Designing an antibody Fv against CcmK4

The target is the carboxysome shell protein CcmK4 from Synechocystis sp.: SAQSAVGSIETIGFPGILAAADAMVKAGRITIVGYIRAGSARFTLNIRGDVQEVKTAMAAGIDAINRTEGADVKTWVIIPRPHENVVAVLPIDFSPEVEPFREAAEGLNRR

The starting Fv, numbered sequentially along each chain, is: VH: QVQLQESGPGLVKPSQTLSLTCSFSGFSLSTIGIGIGWIRQPSGKGLEWLAYIKYDDEKYYNPSLKSRLTISKDTSKNQVSLKITSVTAADTAVYFCAREKTRALQYWGQGTLVTVSS VL: DIQMTQSTSSLSASVGDRVTITCRASQRIGFNLAWYQQKPGKAVKLLIYYAFIRKSGVPSRFSGSGSGTDYTLTISSLQQEDFATYFCQQIEELPRTFGQGTKLEIK

The predicted pose of the binder on its target:
Amino acid sequence: SAQSAVGSIETIGFPGILAAADAMVKAGRITIVGYIRAGSARFTLNIRGDVQEVKTAMAAGIDAINRTEGADVKTWVIIPRPHENVVAVLPIDFSPEVEPFREAAEGLNRR
Amino acid sequence: QVQLQESGPGLVKPSQTLSLTCSFSGFSLSTIGIGIGWIRQPSGKGLEWLAYIKYDDEKYYNPSLKSRLTISKDTSKNQVSLKITSVTAADTAVYFCAREKTRALQYWGQGTLVTVSS
Amino acid sequence: DIQMTQSTSSLSASVGDRVTITCRASQRIGFNLAWYQQKPGKAVKLLIYYAFIRKSGVPSRFSGSGSGTDYTLTISSLQQEDFATYFCQQIEELPRTFGQGTKLEIK
């Protein structure tokens, strides 16, 4: 598996993060592994997958936010191979509740 | 359709104030996340970012122009204005306005030529 | 201020060629780079932002890459309408500075 990359994107507004999340999972073979709600209507979405799939998904997500009135992309990052110590501490690892979606993204490769 | 159009005086004498207006349609400057920026291009030269004004009235200026710039907006008229005081021949350029979102200038006007000549 | 350098001021190429235009930042700017196309008498067009994200409506033959200080814009099969001047811009910090431009001319 090439499940080594992490993408993280922060937006203003819930409609923006909703649009980004949907666009990302449709555009790339990635798994959403979490989101973080911060003050001032800021939301962060974390995705995992192969680095090229994460890049594709991030592009689709950023574009979706840009097309959503009232939403704004505040920041984002792609780290191709996050260190295991980073994965152990930050909320960017797979959890039992997302594992079925990891398997769908990796194993089935849609027919 | 997003459209922007610059208007200006064409010719300005040295030491005078240059006033530019950006008229736009297809969006509102009150929409979260957007702004309007001004960029200029002297003949045969590169592009120089001048100023931005954001939806929340935050204003940013190129420090190299040392407070000669004033940017303002009239949201009800869908207009943004830029003033440049104490102009010289170095201010001769094509002036563009553009809509900014996600830090990039997504849509630009056609530009308006301003010549500073005595 | 971050200086952006496009070391090539002009390139000659033929329709159908693969063309690469380069841009270098004076410090690391990550993915914070945009590419623009300028033709005489026409509005400037955004092609690529965040180094690799193609703006909606831009033909798929345009692509961008880079993530540190060195960036490229690639046109995979040059078309007649692609002869223009191309500028990079850093979008990491204010002021948003531009490269000097690379003019793409018919060979």

Every structure and outcome here comes from a computer prediction, with nothing measured in the lab.

What happens with VL F31Y, which adds a hydroxyl to a CDR-L1 ring resting against target W76? Predicted binding is slightly improved, and this mutant becomes the reference, the design on which further replacements are made and judged. The tyrosine lies against the same tryptophan, so the contacts do not explain the small gain.

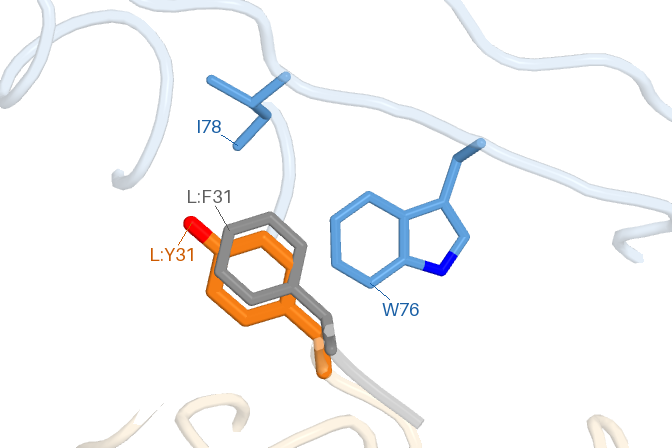
VL F31Y beside target W76 and I78, with the old side chain in gray, the new one in orange and target residues in blue. These views use one predicted model apiece and draw its polar contacts as dashes; some don't hold up in repeat predictions, and the text doesn't count them.

What does a short acid do in place of that tyrosine on target W76, as in VL Y31D? The replacement is predicted to weaken binding greatly, and the Fv can no longer be placed reliably. Aspartate probably offers too little nonpolar surface to cover a tryptophan.

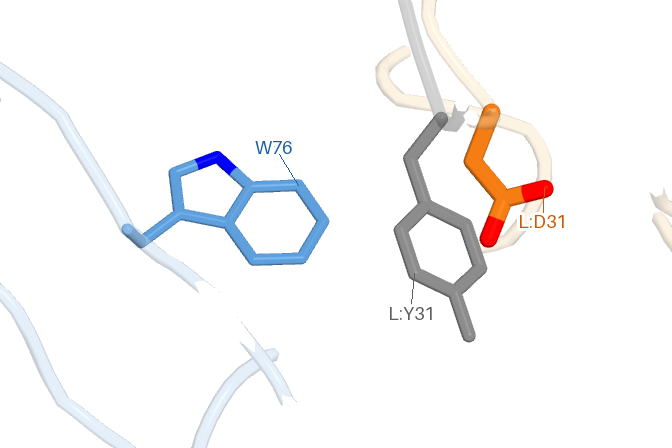
VL Y31D, shown with target W76.

How about VL F52E, in CDR-L2, where the phenylalanine leans on target K55 and W76? The predicted loss is large, and no dependable complex emerges. Glutamate could in principle pair with the lysine, but a ring against the tryptophan and the lysine's hydrocarbon stem seems to be worth much more.

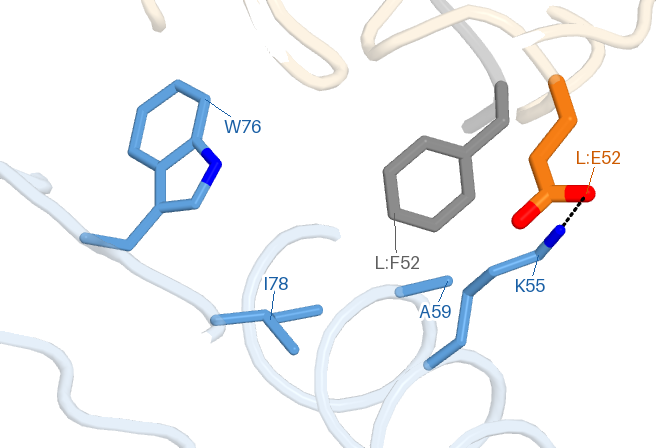
VL F52E with target K55, A59, W76 and I78.

What if VL Y31K trades the ring on target W76 for a long, positively charged side chain? This mutant is predicted to bind far worse, with its position on the target uncertain. Since both charges fare badly here, the likely need is for an aromatic face.

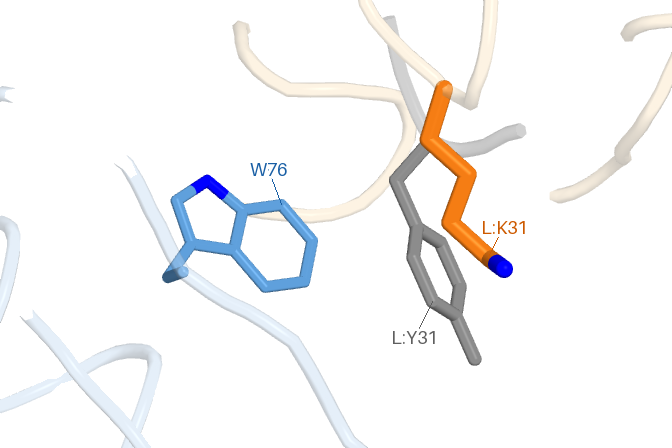
VL Y31K and target W76.

What comes of making VH G33N, K101L and T102Y together? In the reference, VH G33 in CDR-H1 grazes target D72, while in CDR-H3, VH K101 hydrogen-bonds to the backbone of target A71 and VH T102 sits against target V73. Predicted binding is sharply reduced. There is no trustworthy structure to inspect, and although a lost hydrogen bond or crowding is plausible, this mutant cannot single out a cause.

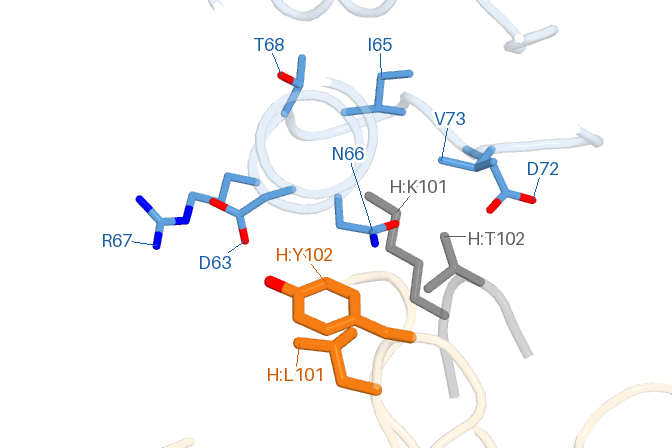
VH T102Y and K101L with target residues including I65, N66, D72 and V73.

What is the effect of VH K101T, a smaller polar residue in place of the lysine that bonds to the backbone of target A71? The change is expected to hurt badly, and it leaves the binding mode unresolved. Threonine can donate a hydrogen bond, but it is probably too short to reach that backbone, and it lacks the lysine's charge.

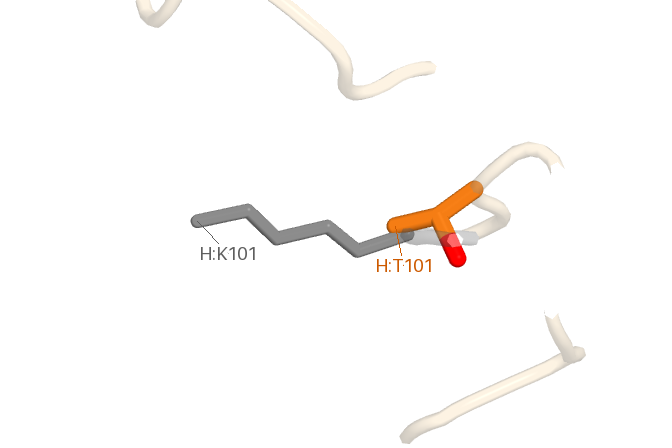
VH K101T, with the reference binder superimposed on the mutant's pose.

What does the framework replacement VL Y49D do, given that the tyrosine touches target I62 and hydrogen-bonds to target N66? It brings a large predicted loss, with no convincing placement of the Fv. Aspartate presumably supplies neither the ring's packing surface nor the reach of its hydroxyl. A framework residue can belong to the interface as fully as a loop residue.

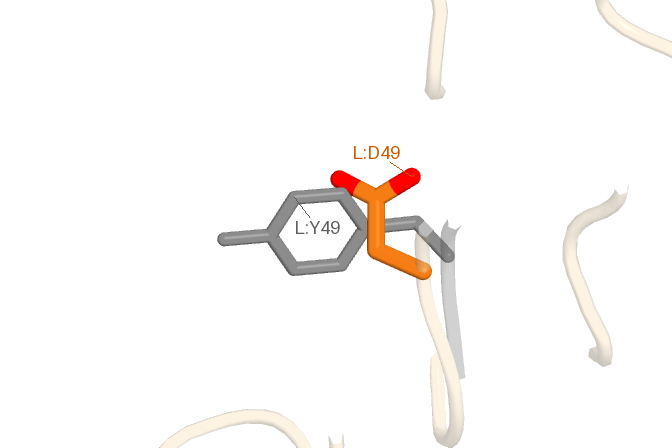
VL Y49D, with the reference binder overlaid on the new pose.

How does the combination of VH I32T, VH K101F and VL S56H fare? Beforehand, VH I32 brushes target I12, G70, A71 and D72, VH K101 bonds to the backbone of target A71, and VL S56 just reaches target D63. Predicted binding is greatly reduced, and the arrangement of the complex becomes doubtful. Losing the lysine is a reasonable suspect, given VH K101T, but the other replacements may contribute.

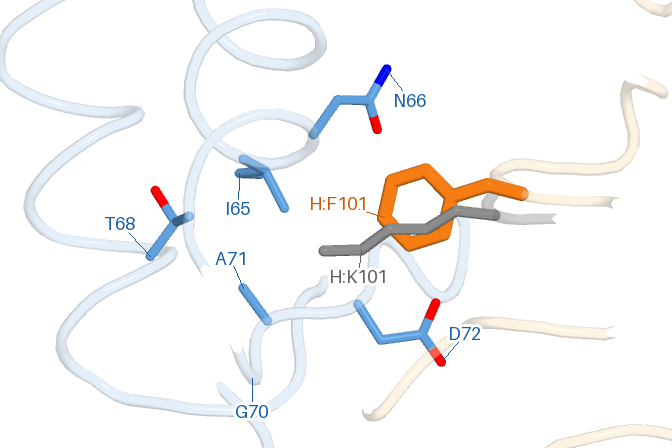
VH K101F with target I65, N66, T68, G70, A71 and D72.

And VH T102Y alone, which puts a large ring where threonine meets target V73? The mutant is predicted to bind much worse and has no well-defined docking position. The space beside this target strand may simply be too tight for tyrosine.

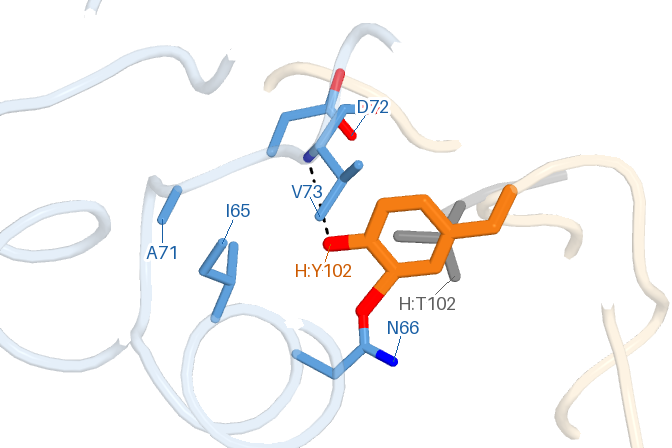
VH T102Y with target I65, N66, A71, D72 and V73.

Would aspartate suit the spot where phenylalanine contacts target K55 and W76, as in VL F52D? A heavy predicted loss follows, without a credible bound structure. Both acids now point the same way, suggesting that a nearby lysine is not enough to repay the removal of nonpolar packing.

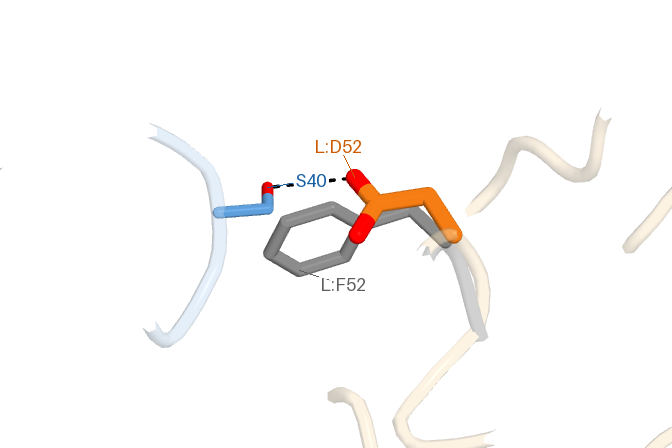
VL F52D and target S40, with the reference binder laid over the mutant's pose.

What does VH I32T do by itself, at a CDR-H1 residue that only skims target I12, G70, A71 and D72? Predicted binding is essentially unchanged, so the reference keeps isoleucine. Threonine makes the same glancing contacts, which probably contribute little. This also makes it a less likely cause of the loss in the earlier triple mutant.

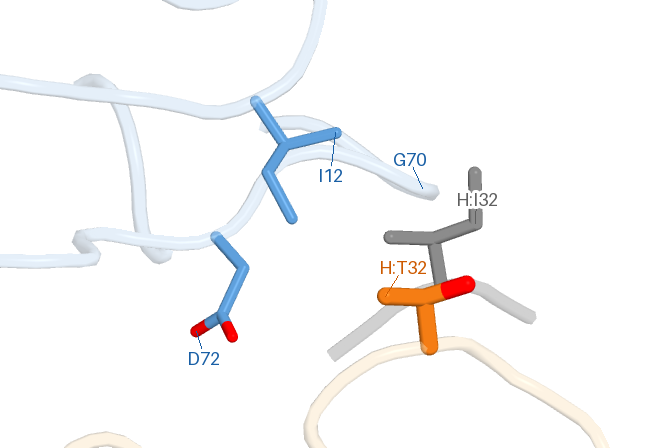
VH I32T near target I12, G70 and D72.

What happens when VL I53F enlarges the CDR-L2 side chain lying on target A59 and I62? It is predicted to weaken binding severely, and the Fv finds no reliable seat. Both residues are hydrophobic, so shape is the likelier problem, as a rigid ring may not fit against the target helix.

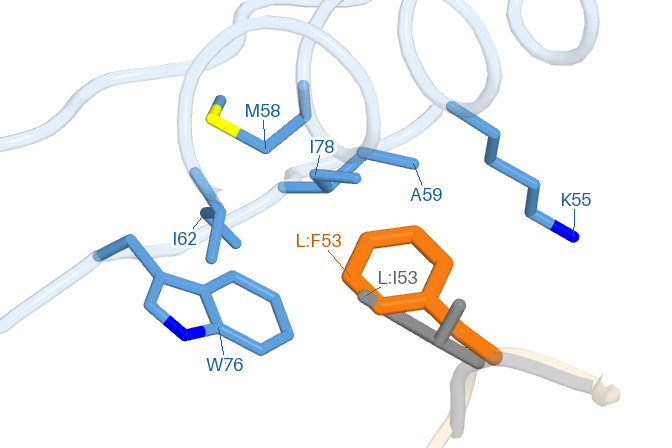
VL I53F with target K55, M58, A59, I62, W76 and I78, the reference binder superimposed on the new pose.

How does VH T31H turn out, where the CDR-H1 threonine makes faint contact with target G70? Predicted binding stays about level, and the replacement is not carried forward. Histidine does form a hydrogen bond to target E69, but such a bond at the rim may do little more than replace bonds to water.

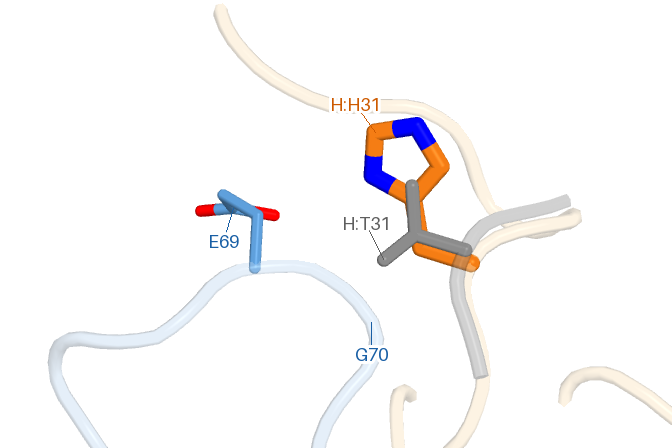
VH T31H beside target E69 and G70.

What about VL Y50T, which puts threonine in place of a CDR-L2 tyrosine resting on target W76? Predicted binding is greatly reduced, and it becomes unclear where the Fv sits. Threonine keeps a hydroxyl, but it probably cannot reach and cover the tryptophan as the ring does.

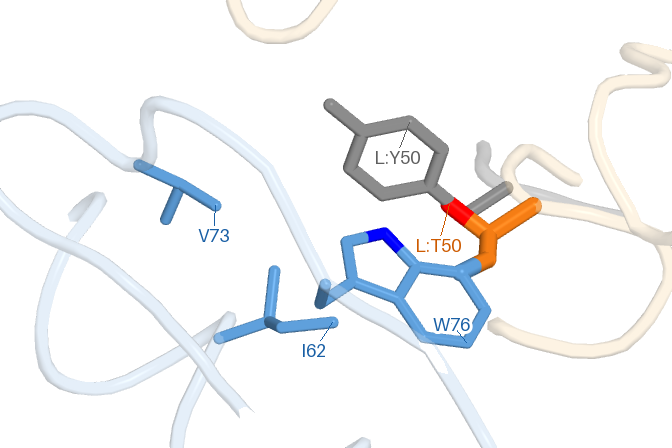
VL Y50T with target I62, V73 and W76.

What follows from combining VH E100I in CDR-H3, VL I53V in CDR-L2 and VL E92D in CDR-L3? Of the old residues, only VL I53 has steady contacts, with target A59 and I62. The result is a predicted gain, and all three replacements enter the reference. Valine keeps both contacts, while VH I100 and VL D92 still make no lasting ones. Elsewhere, VH K101 gains a hydrogen bond to the backbone of target N66, VL Y49 gains one to target D63, and VL F52 now meets target A59. The smaller valine might let the helix settle closer, or the other changes might adjust the binder's loops, but none can be credited alone.

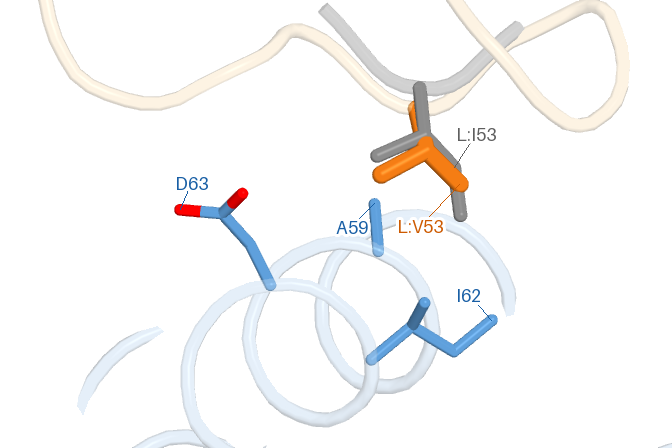
VL I53V with target A59, I62 and D63.

What if VH T102S removes a methyl group from the threonine, which in the current reference hydrogen-bonds to target N66 and lies against target N66 and V73? This mutant is predicted to bind better and becomes the reference. Serine keeps the hydrogen bond without the packing, and VL Y49 also stops pressing against target N66. Fewer contacts do not readily explain a gain, but dropping the methyl may ease crowding, which would fit the result with tyrosine here.

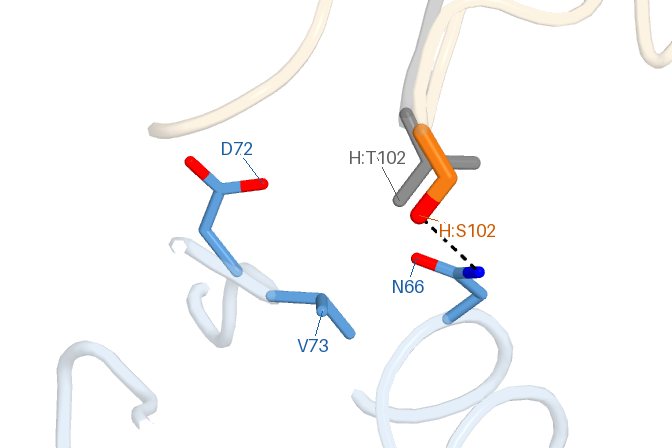
VH T102S with target N66, D72 and V73.

How does VH S102N fare, with an amide in place of the hydroxyl on the serine that bonds to target N66? The replacement is expected to hurt, so serine stays. Asparagine still bonds to target N66, and contacts appear between VH I32 and target D72 and between VL Y31 and target K55. However, VH K101 loses both its packing against target N66 and its bond to the backbone of target A71, and VL Y50 parts from target I62. The larger side chain probably nudges the Fv away from its more useful contacts.

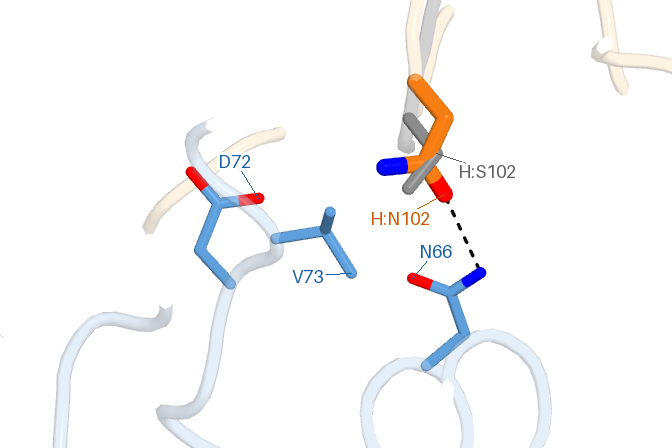
VH S102N with target N66, D72 and V73.

The best design overall carries VH E100I and T102S with VL F31Y, I53V and E92D. It is predicted to bind far better than the start, though its modelled interface is only moderately certain. Its sequence is: VH: QVQLQESGPGLVKPSQTLSLTCSFSGFSLSTIGIGIGWIRQPSGKGLEWLAYIKYDDEKYYNPSLKSRLTISKDTSKNQVSLKITSVTAADTAVYFCARIKSRALQYWGQGTLVTVSS VL: DIQMTQSTSSLSASVGDRVTITCRASQRIGYNLAWYQQKPGKAVKLLIYYAFVRKSGVPSRFSGSGSGTDYTLTISSLQQEDFATYFCQQIDELPRTFGQGTKLEIK

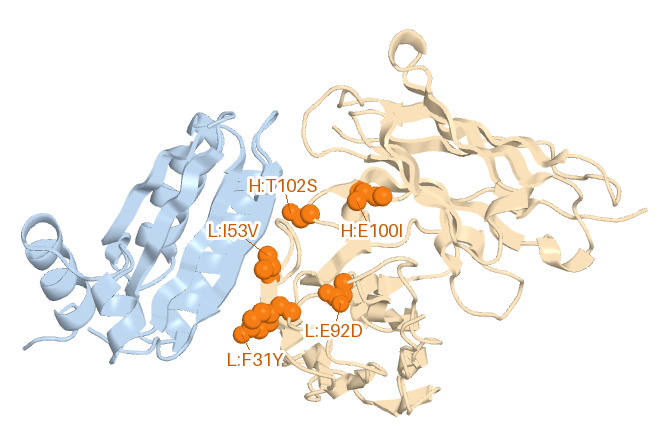
The final complex, with the target in pale blue, the binder in pale orange and the side chains that differ from the start as orange spheres.

For this target, the predictions favor aromatic rings over the nonpolar surface around target W76 and I62. VL Y31, Y50 and F52 all meet the tryptophan, while VL Y49 covers target I62 and hydrogen-bonds to target D63 and N66. Against target A59 and I62, VL position 53 appears to need a modest aliphatic side chain such as valine or isoleucine. In CDR-H3, the predictions favor the long VH K101, reaching the backbone of target A71, beside a small hydrogen-bonding residue at VH position 102, where serine does best of those tried. They argue against charges in place of the VL rings, shrinking VL Y50, replacing VH K101, and adding bulk at VL position 53 or VH position 102.